Scientist: The site on this flavin reductase from Cryobacterium mixes aromatic and aliphatic side chains with charged groups and exposed backbone. How does a 63-residue minibinder cover the greasy parts while satisfying the polar ones?

The target sequence is MTTTTDPLTLLDTFDPALSALLDEQPETESSLWWLADHTPHKQTAWSVGFLHDLIDVVSADRGFPFAVVGDHQSGRWAQLFGTPTRGYLVELGNMTDDTNDMGILAVPGGNGAQATITGTDSFVSCKLRQIVPIAGAHEALDFWVIRGTLPAGFDVEITKY

The binder starts as MKYRQIVRNKKTGEVVFTQERNGKPPHGYYALQAILEDLGLTEADDFSDIDFDKKYTFEQVEV

Colleague: Each candidate mutates the parent sequence, the best binder so far, and is compared with it. All structures and binding effects here are model predictions, so experiments might disagree.

Scientist: What's the binding verdict on Phe17His, Ile50Ala and Phe52Leu together?

Colleague: Unfavorable: weaker predicted binding. Leu52 still meets target Pro40, but Ala50 gives up a glancing contact there, and position 17 makes no steady contact either way. Binder Phe58 also leaves target His38, so smaller side chains may loosen this flank.

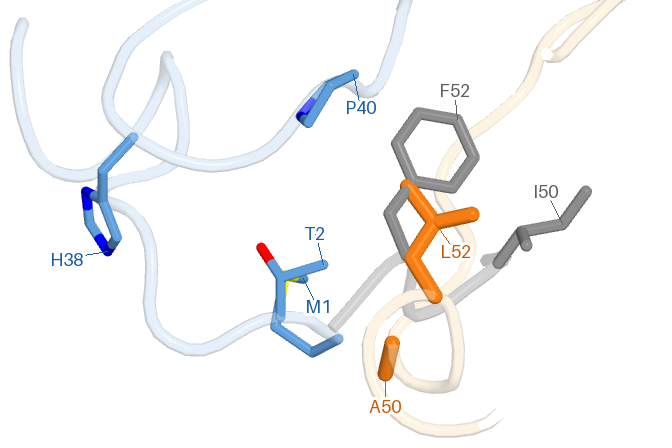
Phe52Leu and Ile50Ala near target His38 and Pro40, with old side chains gray, new ones orange and target residues blue. These views use one predicted model apiece and draw its polar contacts as dashes; the text goes by what most predictions agree on, which may be fewer bonds.

Scientist: Estimate whether Pro25Leu, Asp45Val and Phe58Trp improve, impair or maintain binding.

Colleague: They likely impair it greatly. In the parent sequence, Pro25 rests on target Val124, Asp45's backbone hydrogen-bonds to target Lys42, and Phe58 lies against target His38. The candidate has no reliable bound structure, leaving the cause open.

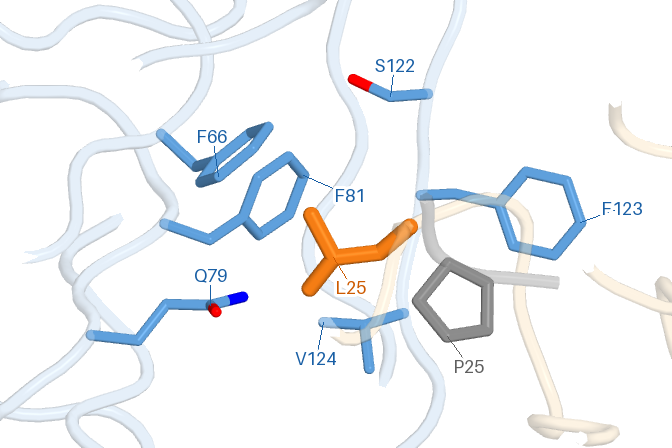
Pro25Leu near target Phe81, Phe123 and Val124.

Scientist: Could Arg21Lys, Glu43Asp and Ala44Asp give a tighter hold?

Colleague: No, a far looser one is predicted, with no dependable placement. Arg21 normally forms a salt bridge with target Glu91, while Glu43 touches target Trp33 and Met95, and Ala44 meets target Lys42 and His72. Lysine and aspartate preserve the charges at 21 and 43, but may lack the reach.

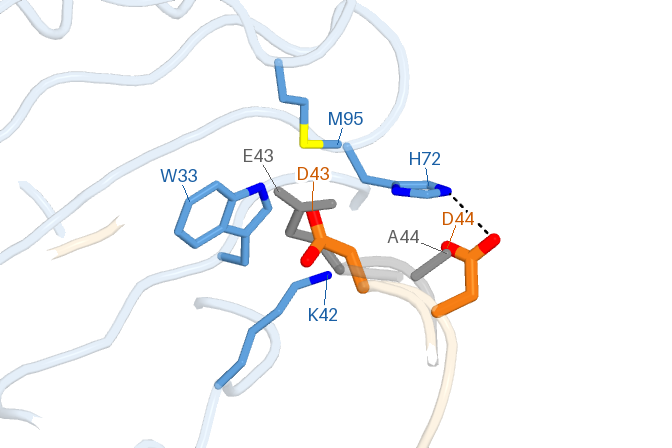
Glu43Asp and Ala44Asp near target Trp33, Lys42, His72 and Met95.

Scientist: Do Gln19Trp, His27Phe and Glu43Leu push affinity up or down?

Colleague: Up, by prediction, so all three enter the parent sequence. Gln19 touched only target Tyr161, whereas tryptophan's broad ring also reaches target Met102. Phe27 only grazes the surface, as histidine did. Leu43 trades target Trp33 for a backbone hydrogen bond to Lys42 and removes a charge beside Met95. Better hydrophobic matching is plausible, though the credit can't be divided.

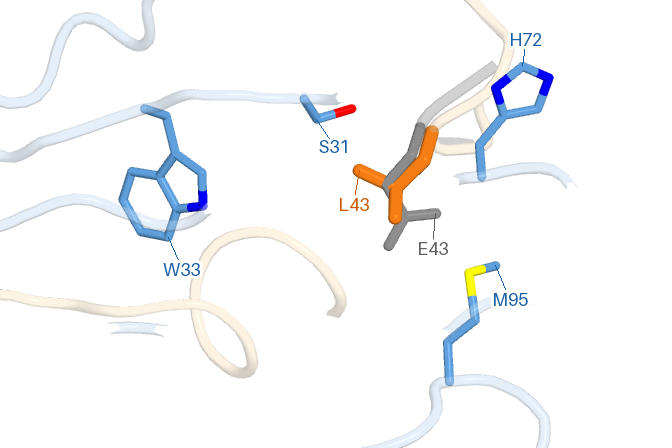
Glu43Leu near target Trp33, His72 and Met95.

Scientist: Is Pro25Val with Val63Ile a gain or a loss?

Colleague: A predicted gain, and both are kept. Val25 retains proline's contact with target Val124 and adds target Phe81, a suitably nonpolar partner. Position 63 has no steady contact before or after, so I suspect Val25, although it isn't tested alone.

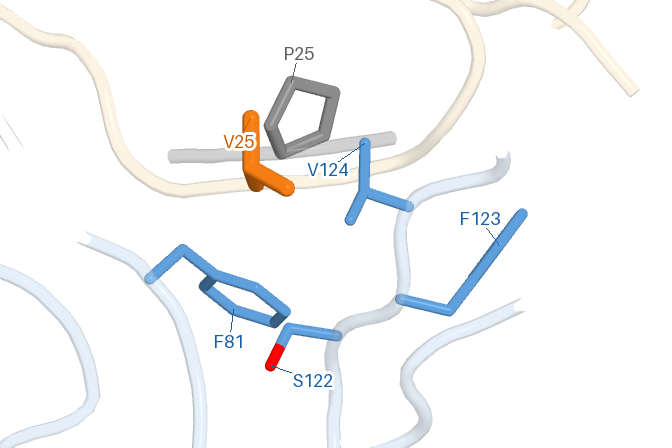
Pro25Val near target Phe81 and Val124.

Scientist: What's the verdict on Trp19Arg with Tyr30Glu?

Colleague: Unfavorable: much weaker predicted binding. Arg19 keeps target Tyr161 but loses Met102. Tyr30 lay against target Trp77 and Tyr161 and hydrogen-bonded to Thr99's backbone, while glutamate meets only Met102. Charged groups probably replace rings poorly on this largely nonpolar patch.

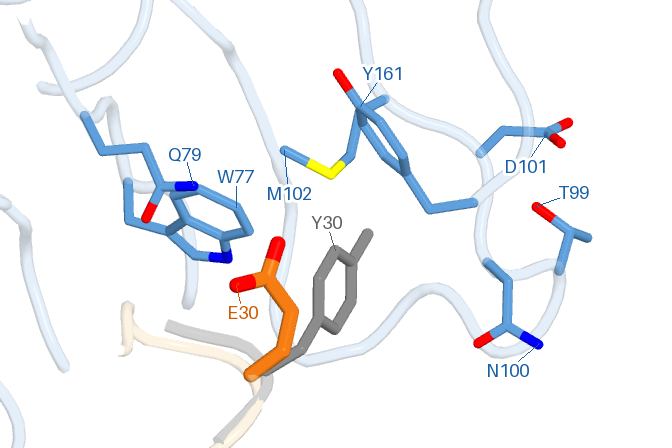
Tyr30Glu near target Trp77, Thr99, Met102 and Tyr161.

Scientist: How do you estimate Arg21Lys, Tyr29His and Asp51Ala affect binding?

Colleague: They likely impair it severely, and no convincing complex emerges. Tyr29 sat against target Trp33 and Trp77, which a smaller, more polar histidine may cover poorly. Asp51 only brushed target Pro40, but the salt-bridging Arg21 changes too, so blame is uncertain.

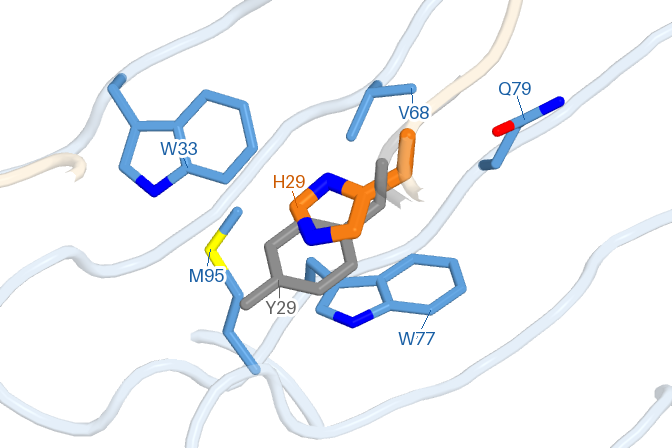
Tyr29His near target Trp33, Trp77 and Gln79.

Scientist: Could Gly28Leu, Tyr30Lys and Phe58Ser tighten the hold?

Colleague: No, the modelled hold is looser. Where glycine made little contact, Leu28 nestles against target Leu35, Phe66 and Val68. However, Lys30 loses target Trp77 and Thr99, Ser58 loses target His38, and the binder shifts. The new packing apparently doesn't compensate.

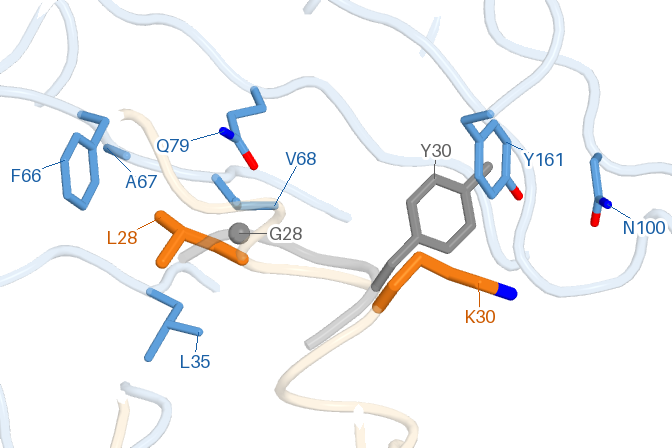
Gly28Leu and Tyr30Lys near target Leu35, Phe66, Val68 and Tyr161.

Scientist: Which way do Val25Ile, Lys55Leu and Gln60Asn move affinity?

Colleague: Up, in the prediction, and all three carry forward. Ile25 meets the same target Phe81 and Val124, perhaps filling the space better with its extra carbon. Positions 55 and 60 still lack steady contacts. Elsewhere, binder Tyr30 gains target Met102 and binder Leu32 gains target Pro40, so the benefit could be indirect.

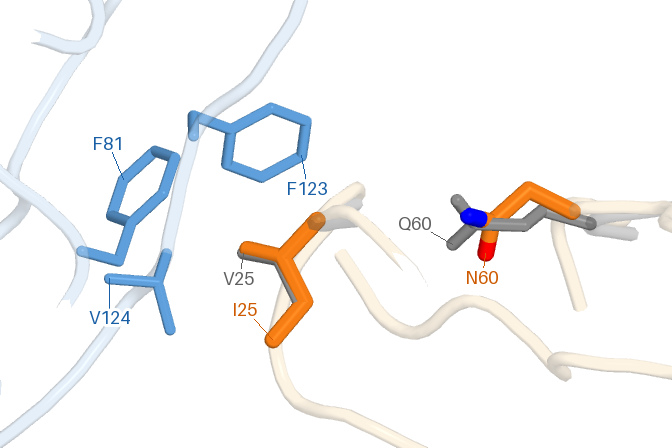
Val25Ile and Gln60Asn, with target Phe81, Phe123 and Val124.

Scientist: Are Tyr29Leu, Tyr30Thr and Ala44Trp a gain or a loss?

Colleague: A large predicted loss, without a trustworthy binding arrangement. Both rings that met target Trp77 disappear, which may undermine the helix's seating. Tryptophan also adds bulk where Ala44's backbone bonded to target Lys42.

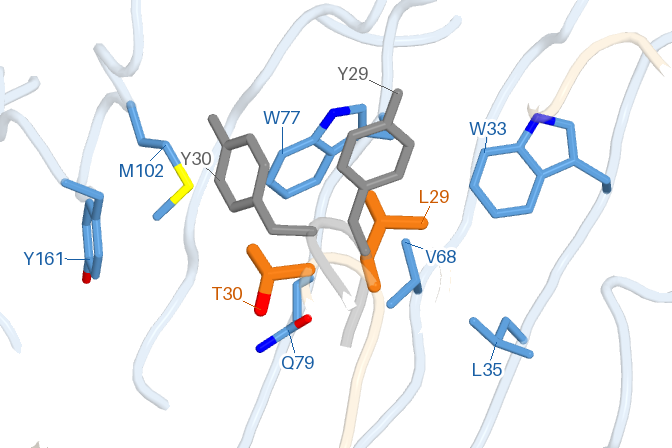
Tyr29Leu and Tyr30Thr near target Trp33, Trp77 and Tyr161.

Scientist: What's the verdict on Lys24Asn, Phe52Tyr and Phe58Trp?

Colleague: Strongly unfavorable for predicted binding. Asn24 keeps the backbone pairing with target Phe123 and adds hydrogen bonds to the backbone of Asp121 and Phe123. Tyr52 keeps target Pro40 and adds His41. But Trp58 loses target His38, the binder shifts, and its Trp19 leaves target Met102. Those disruptions may outweigh the additions.

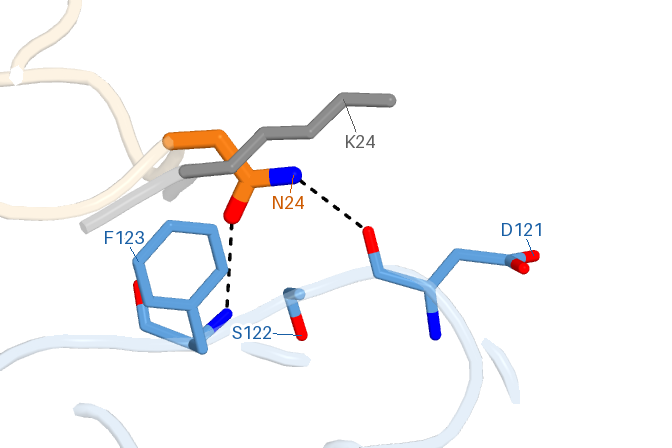
Lys24Asn near target Asp121, Ser122 and Phe123.

Scientist: Estimate the effect of Tyr30Ile with Ala44Ser.

Colleague: Binding is likely much impaired. Ile30 retains target Trp77 and Tyr161 but loses Asn100, Met102 and the Thr99 hydrogen bond. Binder positions 44 and 45 both lose their backbone bonds to target Lys42. Hydrophobicity alone may not replace tyrosine, though the loop change confounds that reading.

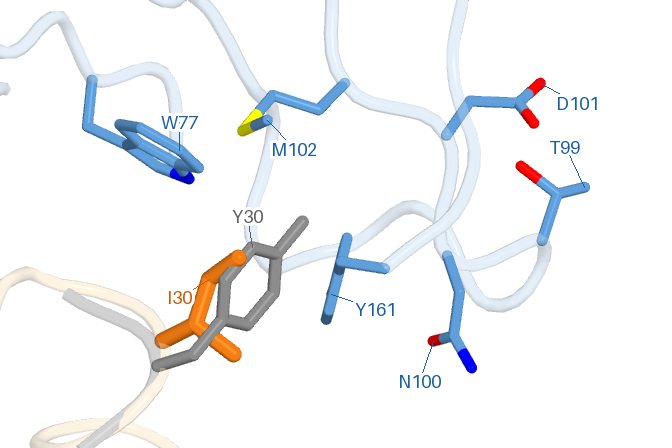
Tyr30Ile near target Trp77, Thr99, Met102 and Tyr161.

Scientist: Could Trp19Arg, Tyr30Glu and Ala44Asp make the binder hold tighter?

Colleague: No, the expected hold is far looser. Arg19 hydrogen-bonds to target Tyr161's backbone, and Asp44 bonds to target His72 instead of Lys42. Glu30 merely skims target Met102. These polar links seemingly can't repay the lost aromatic packing.

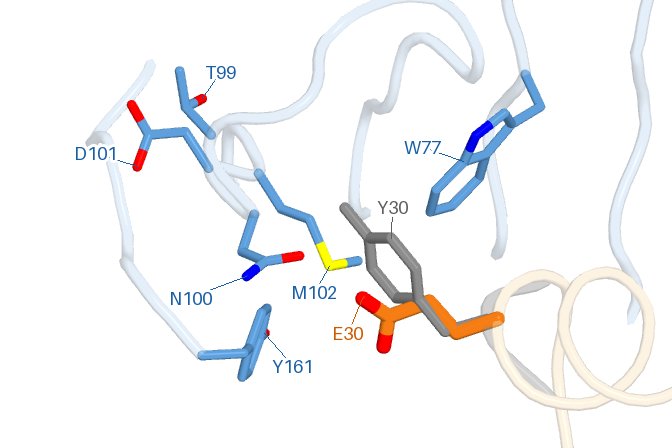
Tyr30Glu beside target Trp77, Met102 and Tyr161.

Scientist: Do Met1Tyr, Leu43Met and Asp46His raise or lower affinity?

Colleague: They lower predicted affinity. Tyr1 loses methionine's contact with target Phe123. Met43 keeps target Trp33 and Lys42 but drops His72. His46 removes a negative charge that lightly touched target Lys42. Several small losses may add up.

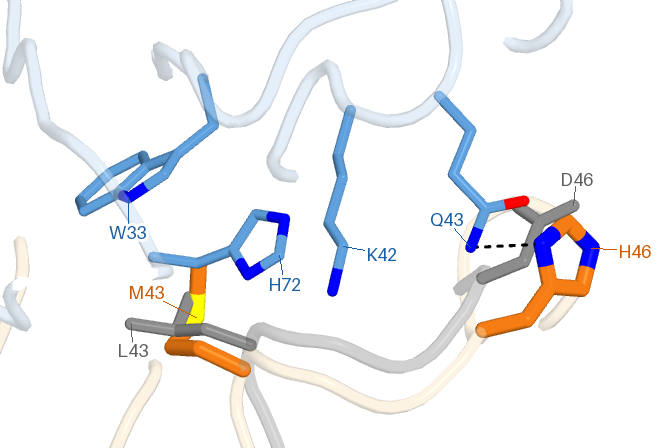
Leu43Met and Asp46His near target Trp33, Lys42 and His72.

Scientist: Is Leu32Arg with Asp53Ala a gain or a loss?

Colleague: A heavy loss in the prediction, with no credible bound position. Leu32 sat among target Trp33, Leu35 and Pro40, where burying a charge would probably be costly. Alanine also can't reproduce Asp53's hydrogen bond to target His38.

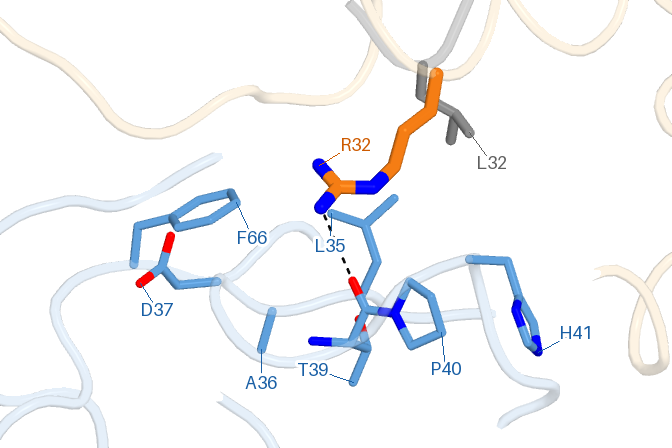
Leu32Arg near target Leu35, Asp37 and Pro40.

Scientist: What's the verdict on Trp19Tyr with Tyr30Gly?

Colleague: Unfavorable: weaker computed binding. The smaller Tyr19 keeps target Tyr161 but misses Met102, and Gly30 keeps none of tyrosine's contacts. The contacts don't explain why this costs less than the candidate with Ile30.

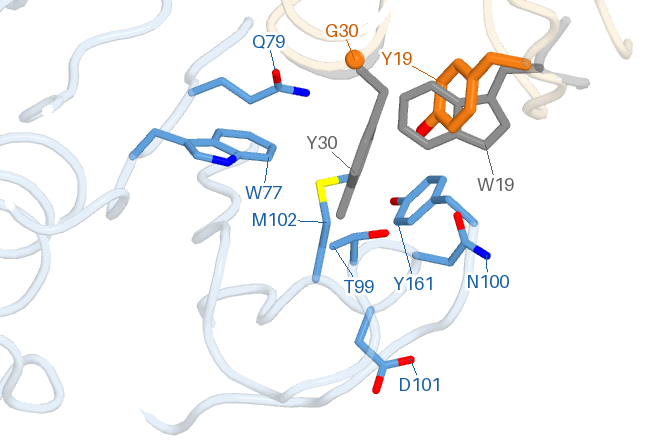
Tyr30Gly and Trp19Tyr near target Trp77, Met102 and Tyr161.

Scientist: Would you estimate that Phe17Val and Asn22Ser improve or impair binding?

Colleague: They likely impair it greatly. Phe17 now lies against target Tyr161 in the parent sequence, and valine loses that contact. Ser22 keeps the backbone bond to target Ser125 without asparagine's packing. Binder Trp19 and Tyr30 lose interactions too, suggesting the disturbance spreads.

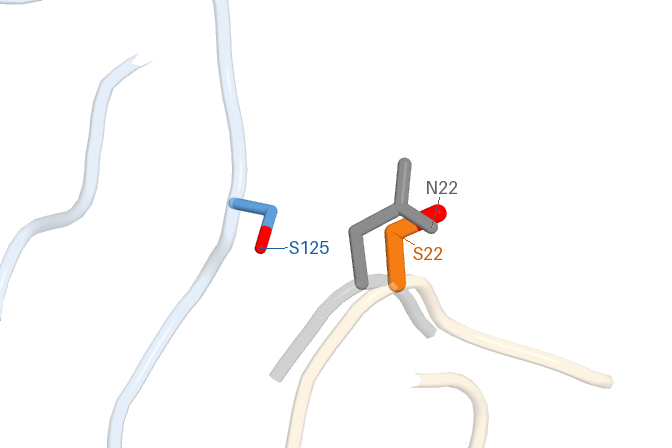
Asn22Ser beside target Ser125.

Scientist: Could Tyr3Phe, Arg21Tyr and Ile25Leu strengthen the hold?

Colleague: No, it is predicted to loosen sharply. Phe3 still meets target Phe123, and Leu25 still meets target Phe81 and Val124. Neutral Tyr21, however, forfeits the salt bridge to target Glu91, and binder Tyr30 loses target Thr99 and Tyr161. The missing bridge is my main suspect, though it isn't isolated.

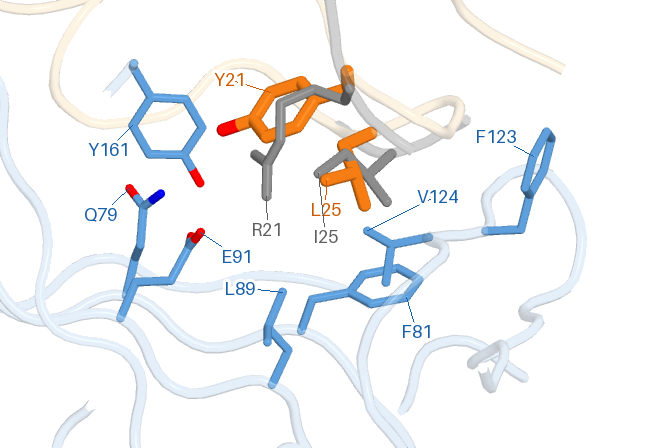
Ile25Leu and Arg21Tyr near target Phe81, Glu91 and Val124.

Scientist: Which sequence comes out best?

Colleague: The one carrying Gln19Trp, Pro25Ile, His27Phe, Glu43Leu, Lys55Leu, Gln60Asn and Val63Ile. Its predicted binding is far better than the starting design's, and its interface is confidently modelled.

It reads MKYRQIVRNKKTGEVVFTWERNGKIPFGYYALQAILEDLGLTLADDFSDIDFDKLYTFENVEI

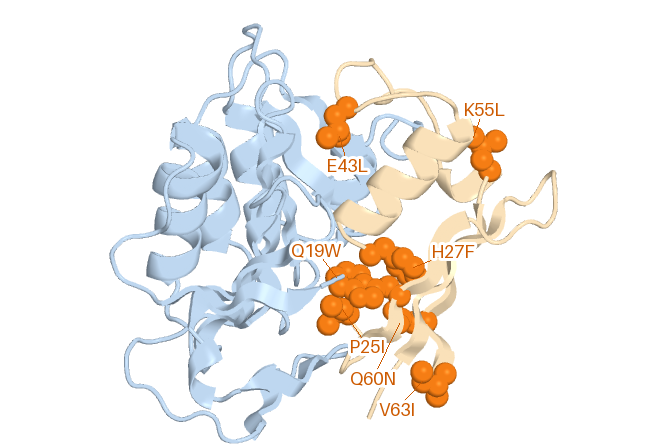
The whole final complex, with the target pale blue, the binder pale orange and side chains that differ from the start as orange spheres.

Scientist: So what does this target want from a binder?

Colleague: Since mutations always come in groups, each preference is an inference. The predictions favor an aromatic cluster: binder Phe17, Trp19 and Tyr30 around target Tyr161, and Tyr29 against target Trp33 and Trp77. They favor aliphatic side chains nearby, with Ile25 on target Phe81 and Val124, Leu32 by target Leu35 and Pro40, and Leu43 by target Trp33. Binder Phe52 and Phe58 cover target Pro40 and His38.

The favored polar links are binder Arg21 to target Glu91, Tyr30 to target Thr99, and Asp53 to target His38. Backbone bonds join binder positions 22 and 24 to target Ser125 and Phe123, and positions 43 to 45 to target Lys42.

The predictions argue against charges at binder positions 19, 30 and 32, shrinking the cluster's rings, replacing Arg21 or Ala44, and using leucine at 25 or tryptophan at 58. New contacts seem to help only when this arrangement survives.